Designing a minibinder for methylated DNA-protein cysteine methyltransferase

The target is methylated DNA-protein cysteine methyltransferase: MANEDKKDFNAMLNNPKDMPKFQKVTDPGTIEKYGGDAMYFAPPADYDQIMRQVPFGKVTTVGDIREFLAKESGGDFTEPITAGIFVSIAAWASEQRETDKTPYWRTLKAGGELNPKYPGGVEAQKEKLEAEGHTITARGRKNLRYYVRDYEDALFPLKWE

The starting binder is: QEVKVSPRTLRRAGPYLEVLENLAEDFEDDPDITVESLLEYADDADDDETRDETILLAALVQERRRRRQ

A model of the two together, with the target as the first chain:
Amino acid sequence: MANEDKKDFNAMLNNPKDMPKFQKVTDPGTIEKYGGDAMYFAPPADYDQIMRQVPFGKVTTVGDIREFLAKESGGDFTEPITAGIFVSIAAWASEQRETDKTPYWRTLKAGGELNPKYPGGVEAQKEKLEAEGHTITARGRKNLRYYVRDYEDALFPLKWE
Amino acid sequence: QEVKVSPRTLRRAGPYLEVLENLAEDFEDDPDITVESLLEYADDADDDETRDETILLAALVQERRRRRQ
């Protein structure tokens, strides 16, 4: 959290980190979990580009972006840890720009869950999503988690182009 | 501040160790990736397996950076 306030997220966004690349996975459990051994890594800017495709009133998930990248690259799956990190970088980089915003609030966690690590937390994301016609529900007792209700009905079909 | 990896985390993330070691190598010299930020990302992971993998990754990055010193 404190580091996000001091970092140059746009510099991070534009650092390719030796990506894109493939890595062959040899662990049988991982291969079975993902249906193959060709693991793809996309750079942060690719996540940002895909997040920008999602129009007003629609949403996507980090999982759908990962699936799209795997299909586009010809790999079997996209590495999930860097996906989470790079989506966060894209969101914070957008907040550091005056123009050319990335609509990062439209990119959800699994199950349509809102992301508390985005700029302004879940409350800011909820406000943006409600302004686009979505209904946000809370689940839990003490530690509430927030979801876009019926998010599947608002999923945007990511394009190969 | 040392990253602590429980025996359960190590057992659950251990099958991914080769992948995590390669990521730690990529991140070792990256000034934008900190052990603290990796632990924050682990807190936000979508499932327990990803969380455990990210915790182990943070420990690997910390160890690699310590060896350079």

Every structure and every change in binding described here is a computed prediction, not a measurement.

1. Does changing the binder's glutamate 53 to phenylalanine and threonine 54 to isoleucine favour predicted binding or disfavour it? It disfavours it, so the starting design remains the parent, the best design so far. Both original residues lie in helix 4 and only graze target Ile81. Hydrophobic replacements might seem to suit that neighbour, but the variant cannot be placed reliably on the target, leaving the loss unexplained.

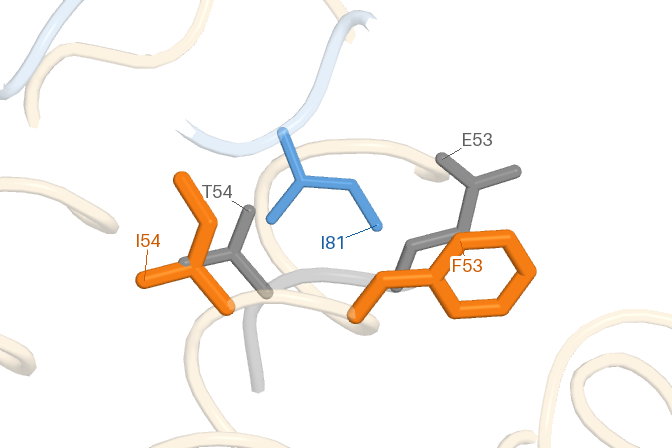
Glutamate 53 to phenylalanine and threonine 54 to isoleucine near target Ile81, with old side chains gray, new ones orange and target residues blue. Throughout, dashed lines are the polar contacts of just the one model drawn; the discussion ignores those that don't recur across predictions.

2. Would asparagine 22 to aspartate with glutamate 53 to leucine be worth keeping? No, predicted binding declines sharply. In the parent, Asn22 of helix 2 rests against target Gln23 and hydrogen-bonds to it. Aspartate lacks the amide's donor group, which may matter, but the variant's position is uncertain and the helix 4 substitution could equally be responsible.

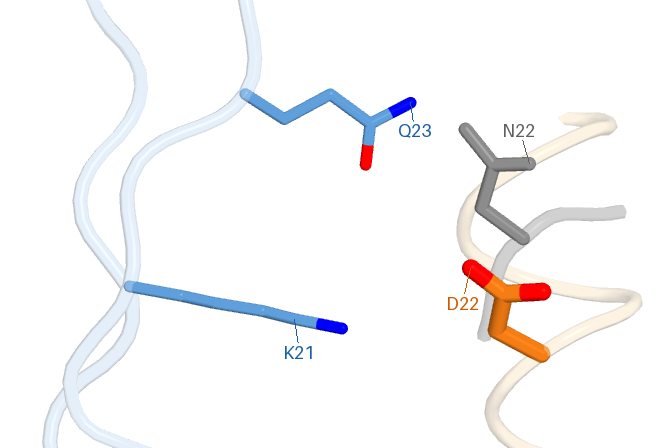
Asparagine 22 to aspartate, with target Lys21 and Gln23.

3. What is the effect of aspartate 44 to glutamine with threonine 54 to isoleucine? Modelled binding suffers badly. Binder Asp44, in helix 3, makes a salt bridge and a backbone hydrogen bond with target Lys109 and lies against target Pro116 and Lys117. Glutamine may be too long for this niche, though there is no dependable structure and the helix 4 change comes with it.

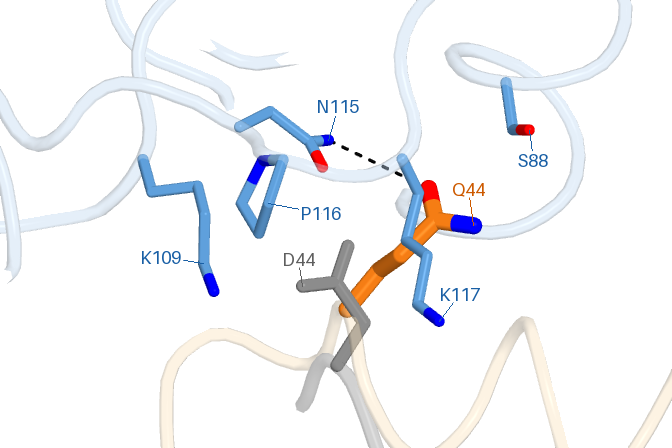
Aspartate 44 to glutamine, with target Lys109, Asn115, Pro116 and Lys117.

4. With aspartate 32 to glutamate and aspartate 44 to leucine, is the variant predicted to bind more tightly or more loosely than the parent? Far more loosely. The parent's loop residue Asp32 contacts target Met12, while its Asp44 pairs with target Lys109. Leucine offers that lysine no polar side chain, a plausible cost, but this pair of substitutions also leaves no trustworthy complex to inspect.

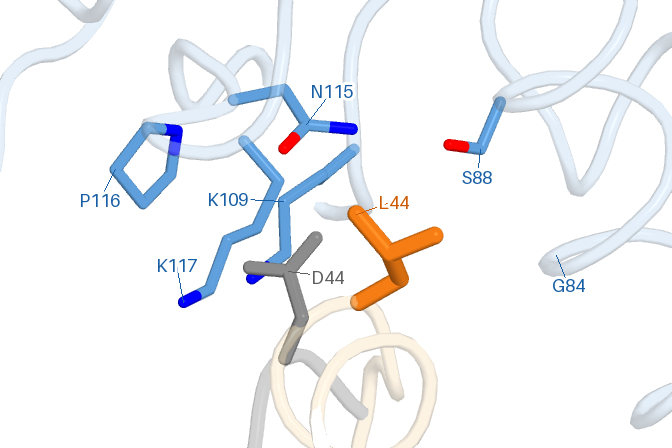
Aspartate 44 to leucine, with target Ser88, Lys109, Asn115 and Lys117.

5. Does aspartate 44 to asparagine alone tighten or loosen the modelled complex? Neither, and the parent stays. Binder Asn44 keeps the backbone hydrogen bond to target Lys109 and trades the salt bridge for hydrogen bonds to target Lys109 and Asn115. Elsewhere, binder Phe27 meets target Ile85, and binder Asp46 bonds to the backbone of target Ala110. These gains may just offset the lost charge pair.

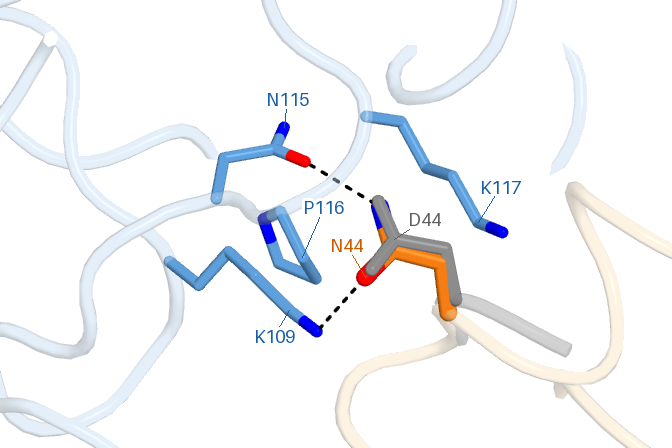
Aspartate 44 to asparagine, with target Lys109, Asn115, Pro116 and Lys117.

6. Does the serine 37 to aspartate variant retain, exceed or fall short of the parent's predicted binding? It exceeds it and becomes the parent. Binder Ser37, in helix 3, hardly reaches target Lys7, whereas aspartate forms a salt bridge with it and contacts target Met1. Binder Phe27 also settles against target Lys17, Ile85 and Phe86. Giving the lysine an opposite charge probably helps seat the binder.

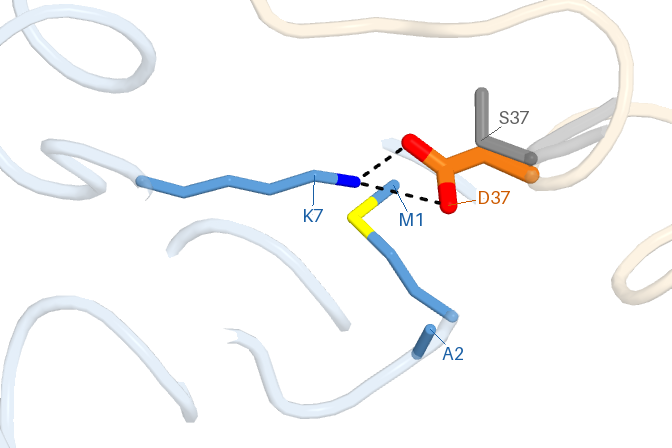
Serine 37 to aspartate, with target Met1, Ala2 and Lys7.

7. Does aspartate 30 to phenylalanine favour or disfavour computed binding? Neither, it seems, and it is not kept. This binder loop position gives up its salt bridge with target Lys17 and lays its new ring against target Met12. Binder Asp29 takes over the bridge, which may compensate, although binder Leu23 and Phe27 lose some contacts.

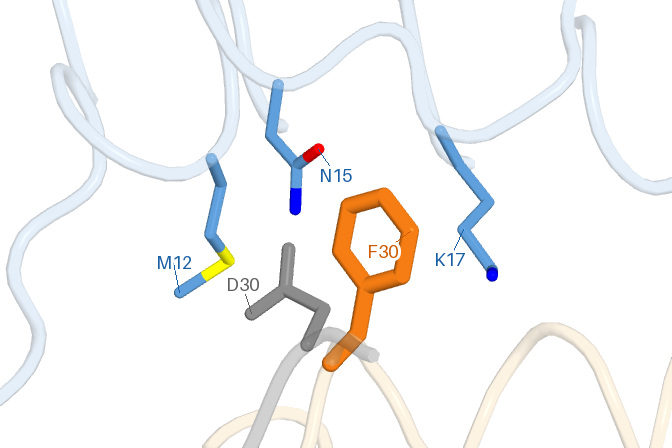
Aspartate 30 to phenylalanine, with target Met12, Asn15 and Lys17.

8. Would isoleucine 33 to valine be worth adopting? Not especially; predicted binding barely changes. The shorter side chain in this binder loop draws back from target Met12, and binder Leu23 loses touch with target Thr82. Neither contact appears critical.

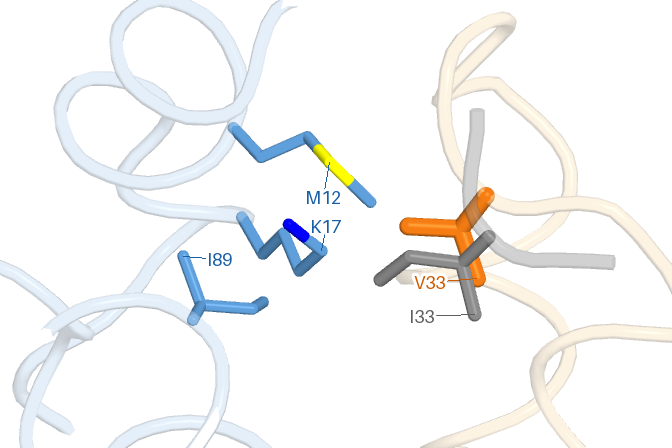
Isoleucine 33 to valine, with target Met12, Lys17 and Ile89.

9. What is the effect of aspartate 44 to asparagine in the parent carrying Asp37? Predicted binding improves greatly, and this variant becomes the parent. Binder Asn44 again adds hydrogen bonds to target Lys109 and Asn115, and binder Asp46 again bonds to the backbone of target Ala110. This time, however, the outgoing aspartate has no salt bridge with Lys109 to surrender. That may be why a previously neutral substitution now pays: its value depends on the rest of the design.

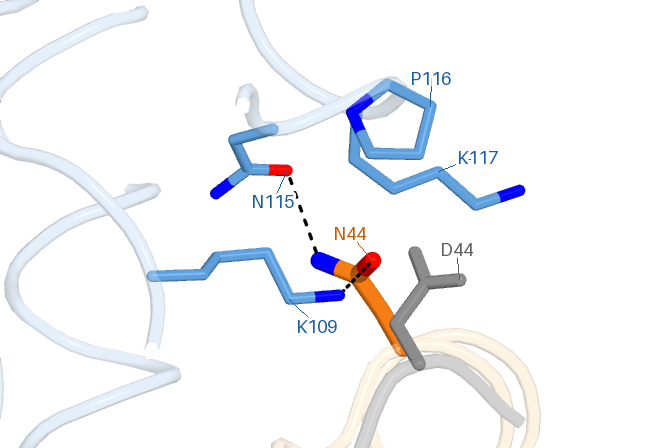
Aspartate 44 to asparagine, beside target Lys109, Asn115, Pro116 and Lys117.

10. Is the glutamate 49 to lysine variant expected to bind more tightly or more loosely? About as well as the parent, which stays. Reversing this charge in binder helix 4 removes a salt bridge with target Lys33 and leaves only a glancing contact with target Thr30. The bridge seems to contribute little.

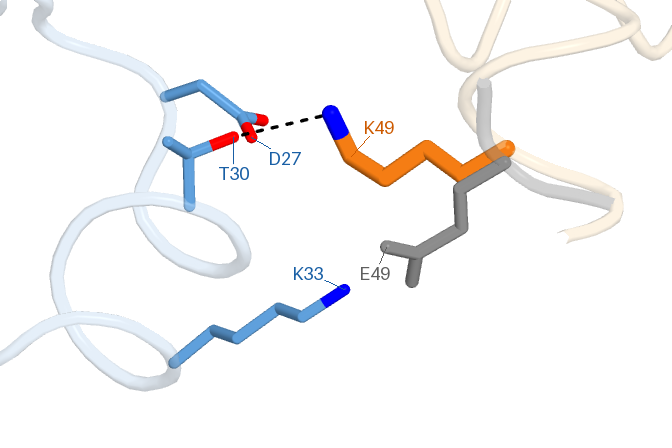
Glutamate 49 to lysine, with target Asp27, Thr30 and Lys33.

11. Do aspartate 32 to asparagine and glutamate 40 to tyrosine tighten or loosen the modelled complex? They loosen it. In the binder's loop, Asn32 preserves the backbone hydrogen bond to target Lys7 and the contact with target Met12. In helix 3, binder Tyr40 meets target Met1 and Lys117 more fully than glutamate does. However, binder Pro15 leaves target Asp27, and binder Tyr16 shifts from target Met39 to other partners. The contacts offer no clear cause for the decline.

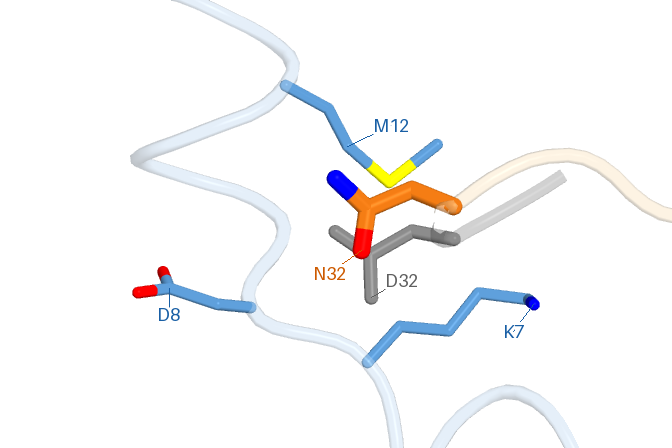
Aspartate 32 to asparagine, with target Lys7, Asp8 and Met12.

12. With aspartate 30 to glutamate and aspartate 46 to tyrosine, does predicted binding match, exceed or fall short of the parent's? It falls far short. Binder Glu30 keeps the salt bridge with target Lys17, though it and binder Phe27 no longer nestle against that lysine. In another loop, binder Tyr46 loses aspartate's fit against target Lys109 and Ala110, including the hydrogen bond to the latter's backbone. Position 46 looks the likelier cause, but is not tested alone.

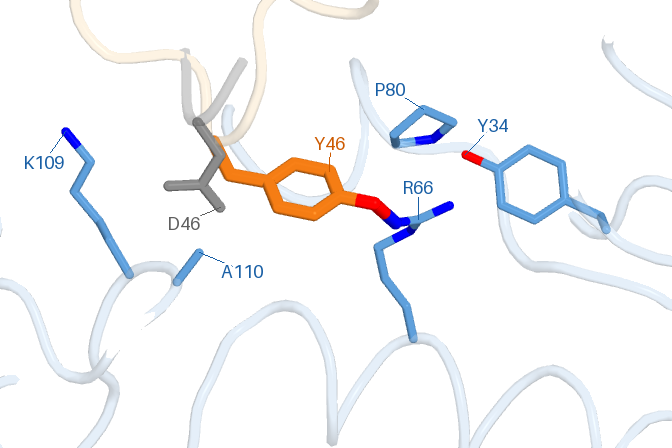
Aspartate 46 to tyrosine, with target Arg66, Lys109 and Ala110.

13. Do phenylalanine 27 to leucine and threonine 54 to valine favour or disfavour predicted binding? They strongly disfavour it. Binder Phe27, in helix 2, lies against target Lys17, Thr82, Ile85 and Phe86, while leucine makes no lasting contact. Binder Val54 still meets target Ile81, as threonine does. This suggests that the smaller leucine cannot replace the ring on a largely hydrophobic patch.

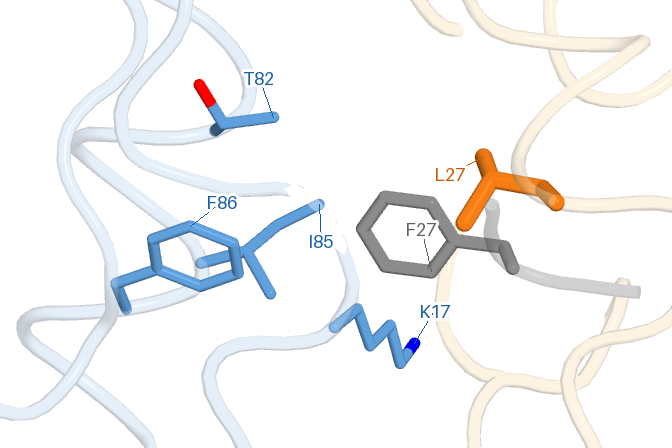
Phenylalanine 27 to leucine, with target Lys17, Thr82, Ile85 and Phe86.

14. Would leucine 20 to lysine with glutamate 49 to proline be worth keeping? No, computed binding declines. Binder Lys20, in helix 2, makes closer contact with target Ile81, and binder Pro49 loses the bridge to target Lys33. Since variant 10 tolerates losing that bridge, likelier explanations are a charge beside a hydrophobic residue or proline disturbing helix 4.

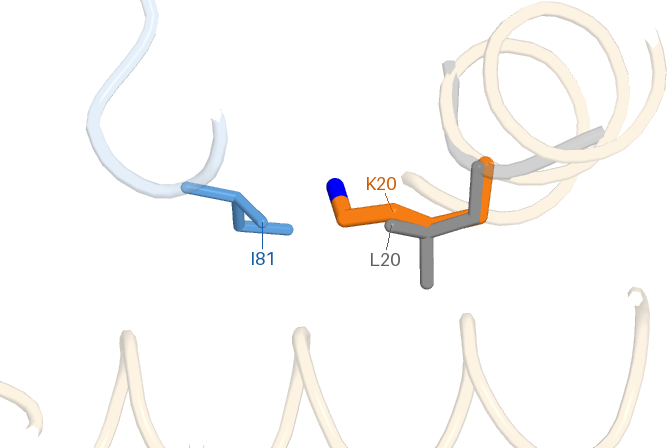
Leucine 20 to lysine, with target Ile81.

15. What is the effect of tyrosine 16 to methionine with isoleucine 33 to histidine? Predicted binding improves, and both loop substitutions pass into the parent. Binder Met16 gives up tyrosine's hydrogen bond to target Glu79 and only brushes target Val25, Asp27, Thr30 and Met39. Binder His33 exchanges a firmer contact with target Met12 for light ones with target Met12, Ile85 and Ile89. Binder Leu57 newly reaches target Ile81, but other contacts are lost, so the gain has no obvious explanation and neither substitution can claim it alone.

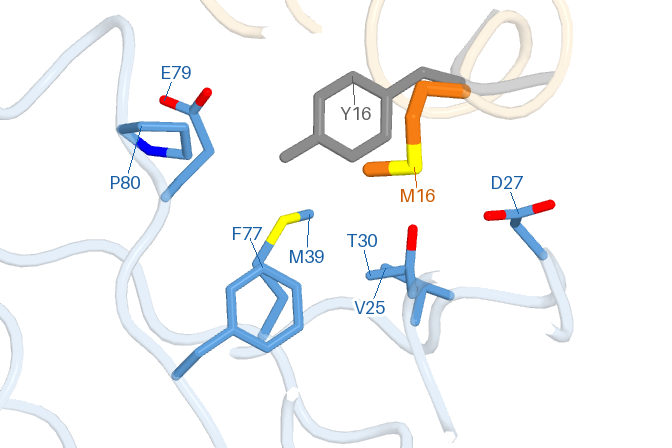
Tyrosine 16 to methionine, with target Val25, Asp27, Thr30, Met39 and Glu79.

16. With glutamate 49 to aspartate and glutamate 53 to methionine, is binding expected to be tighter or looser? Looser than the parent's. In helix 4, the shorter binder Asp49 no longer reaches target Lys33. Binder Met53 removes a negative charge near target Glu79 but only skims target Ile81. Easing repulsion should help and the bridge seems dispensable in variant 10, so these contacts do not explain the result.

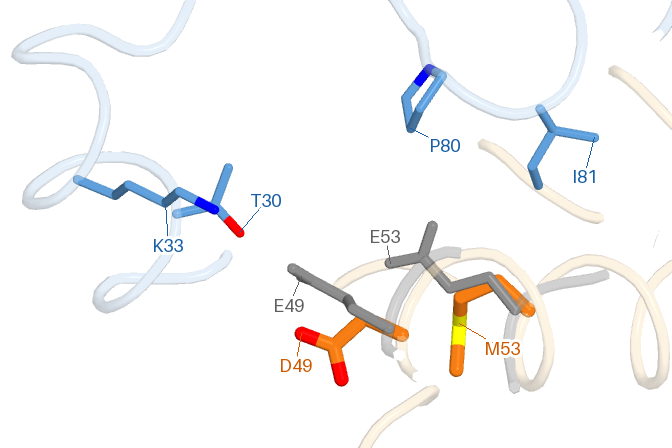
Glutamate 49 to aspartate and glutamate 53 to methionine, with target Thr30, Lys33, Pro80 and Ile81.

17. Do aspartate 26 to isoleucine and aspartate 48 to proline tighten or loosen the modelled complex? Neither, and the parent stays. In helix 2, binder Ile26 loses both a salt bridge with target Lys21 and a repulsion from target Asp18, and leans on target Lys17 instead. These effects may cancel. Binder position 48, in helix 4, has no persistent target contact in either form.

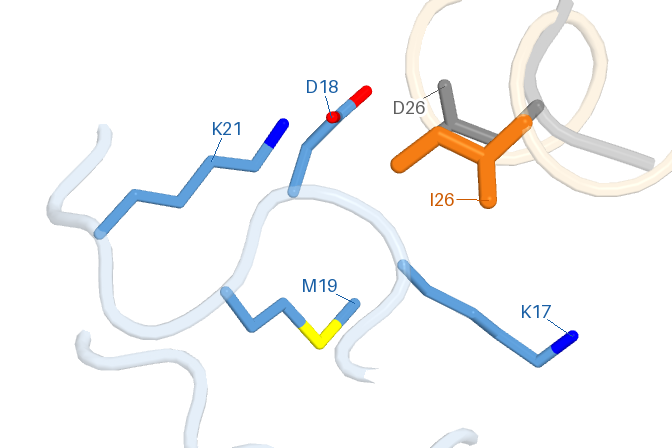
Aspartate 26 to isoleucine, with target Lys17, Asp18 and Lys21.

The best design is variant 15, which combines tyrosine 16 to methionine, isoleucine 33 to histidine, serine 37 to aspartate and aspartate 44 to asparagine. Its interface is modelled with confidence, and it is predicted to bind far better than the starting design.

Its sequence is: QEVKVSPRTLRRAGPMLEVLENLAEDFEDDPDHTVEDLLEYADNADDDETRDETILLAALVQERRRRRQ

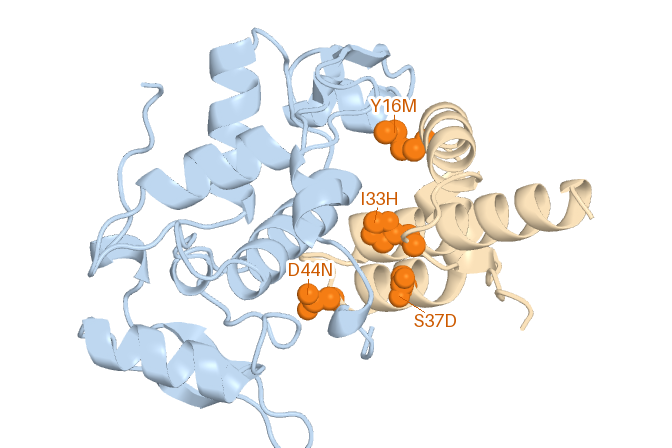
The whole final complex, with the target pale blue, the binder pale orange and side chains that differ from the start as orange spheres.

Against this target, the predictions favour short polar side chains at three binder positions: aspartate at 37 to pair with target Lys7, asparagine at 44 (once Asp37 is present) to hydrogen-bond with target Lys109 and Asn115, and probably aspartate at 46 for the backbone of target Ala110. They also appear to favour an aromatic ring at 27 against target Ile85. Methionine at 16 and histidine at 33 are supported only as a pair.

The modelled interface also rests on binder Val19, Leu23, Tyr41 and Leu57, which meet target Met39, Phe41, Ile85 and Ile81 respectively, though none is varied here. Binder Asn22 adds a hydrogen bond to target Gln23. The salt bridges from binder positions 26, 30 and 49 seem more negotiable.

The predictions discourage glutamine or leucine at binder position 44, tyrosine at 46, leucine at 27, hydrophobic replacements at 53 or 54, and lysine at 20 combined with proline at 49. Each of these warnings comes from paired substitutions, so the individual costs remain uncertain.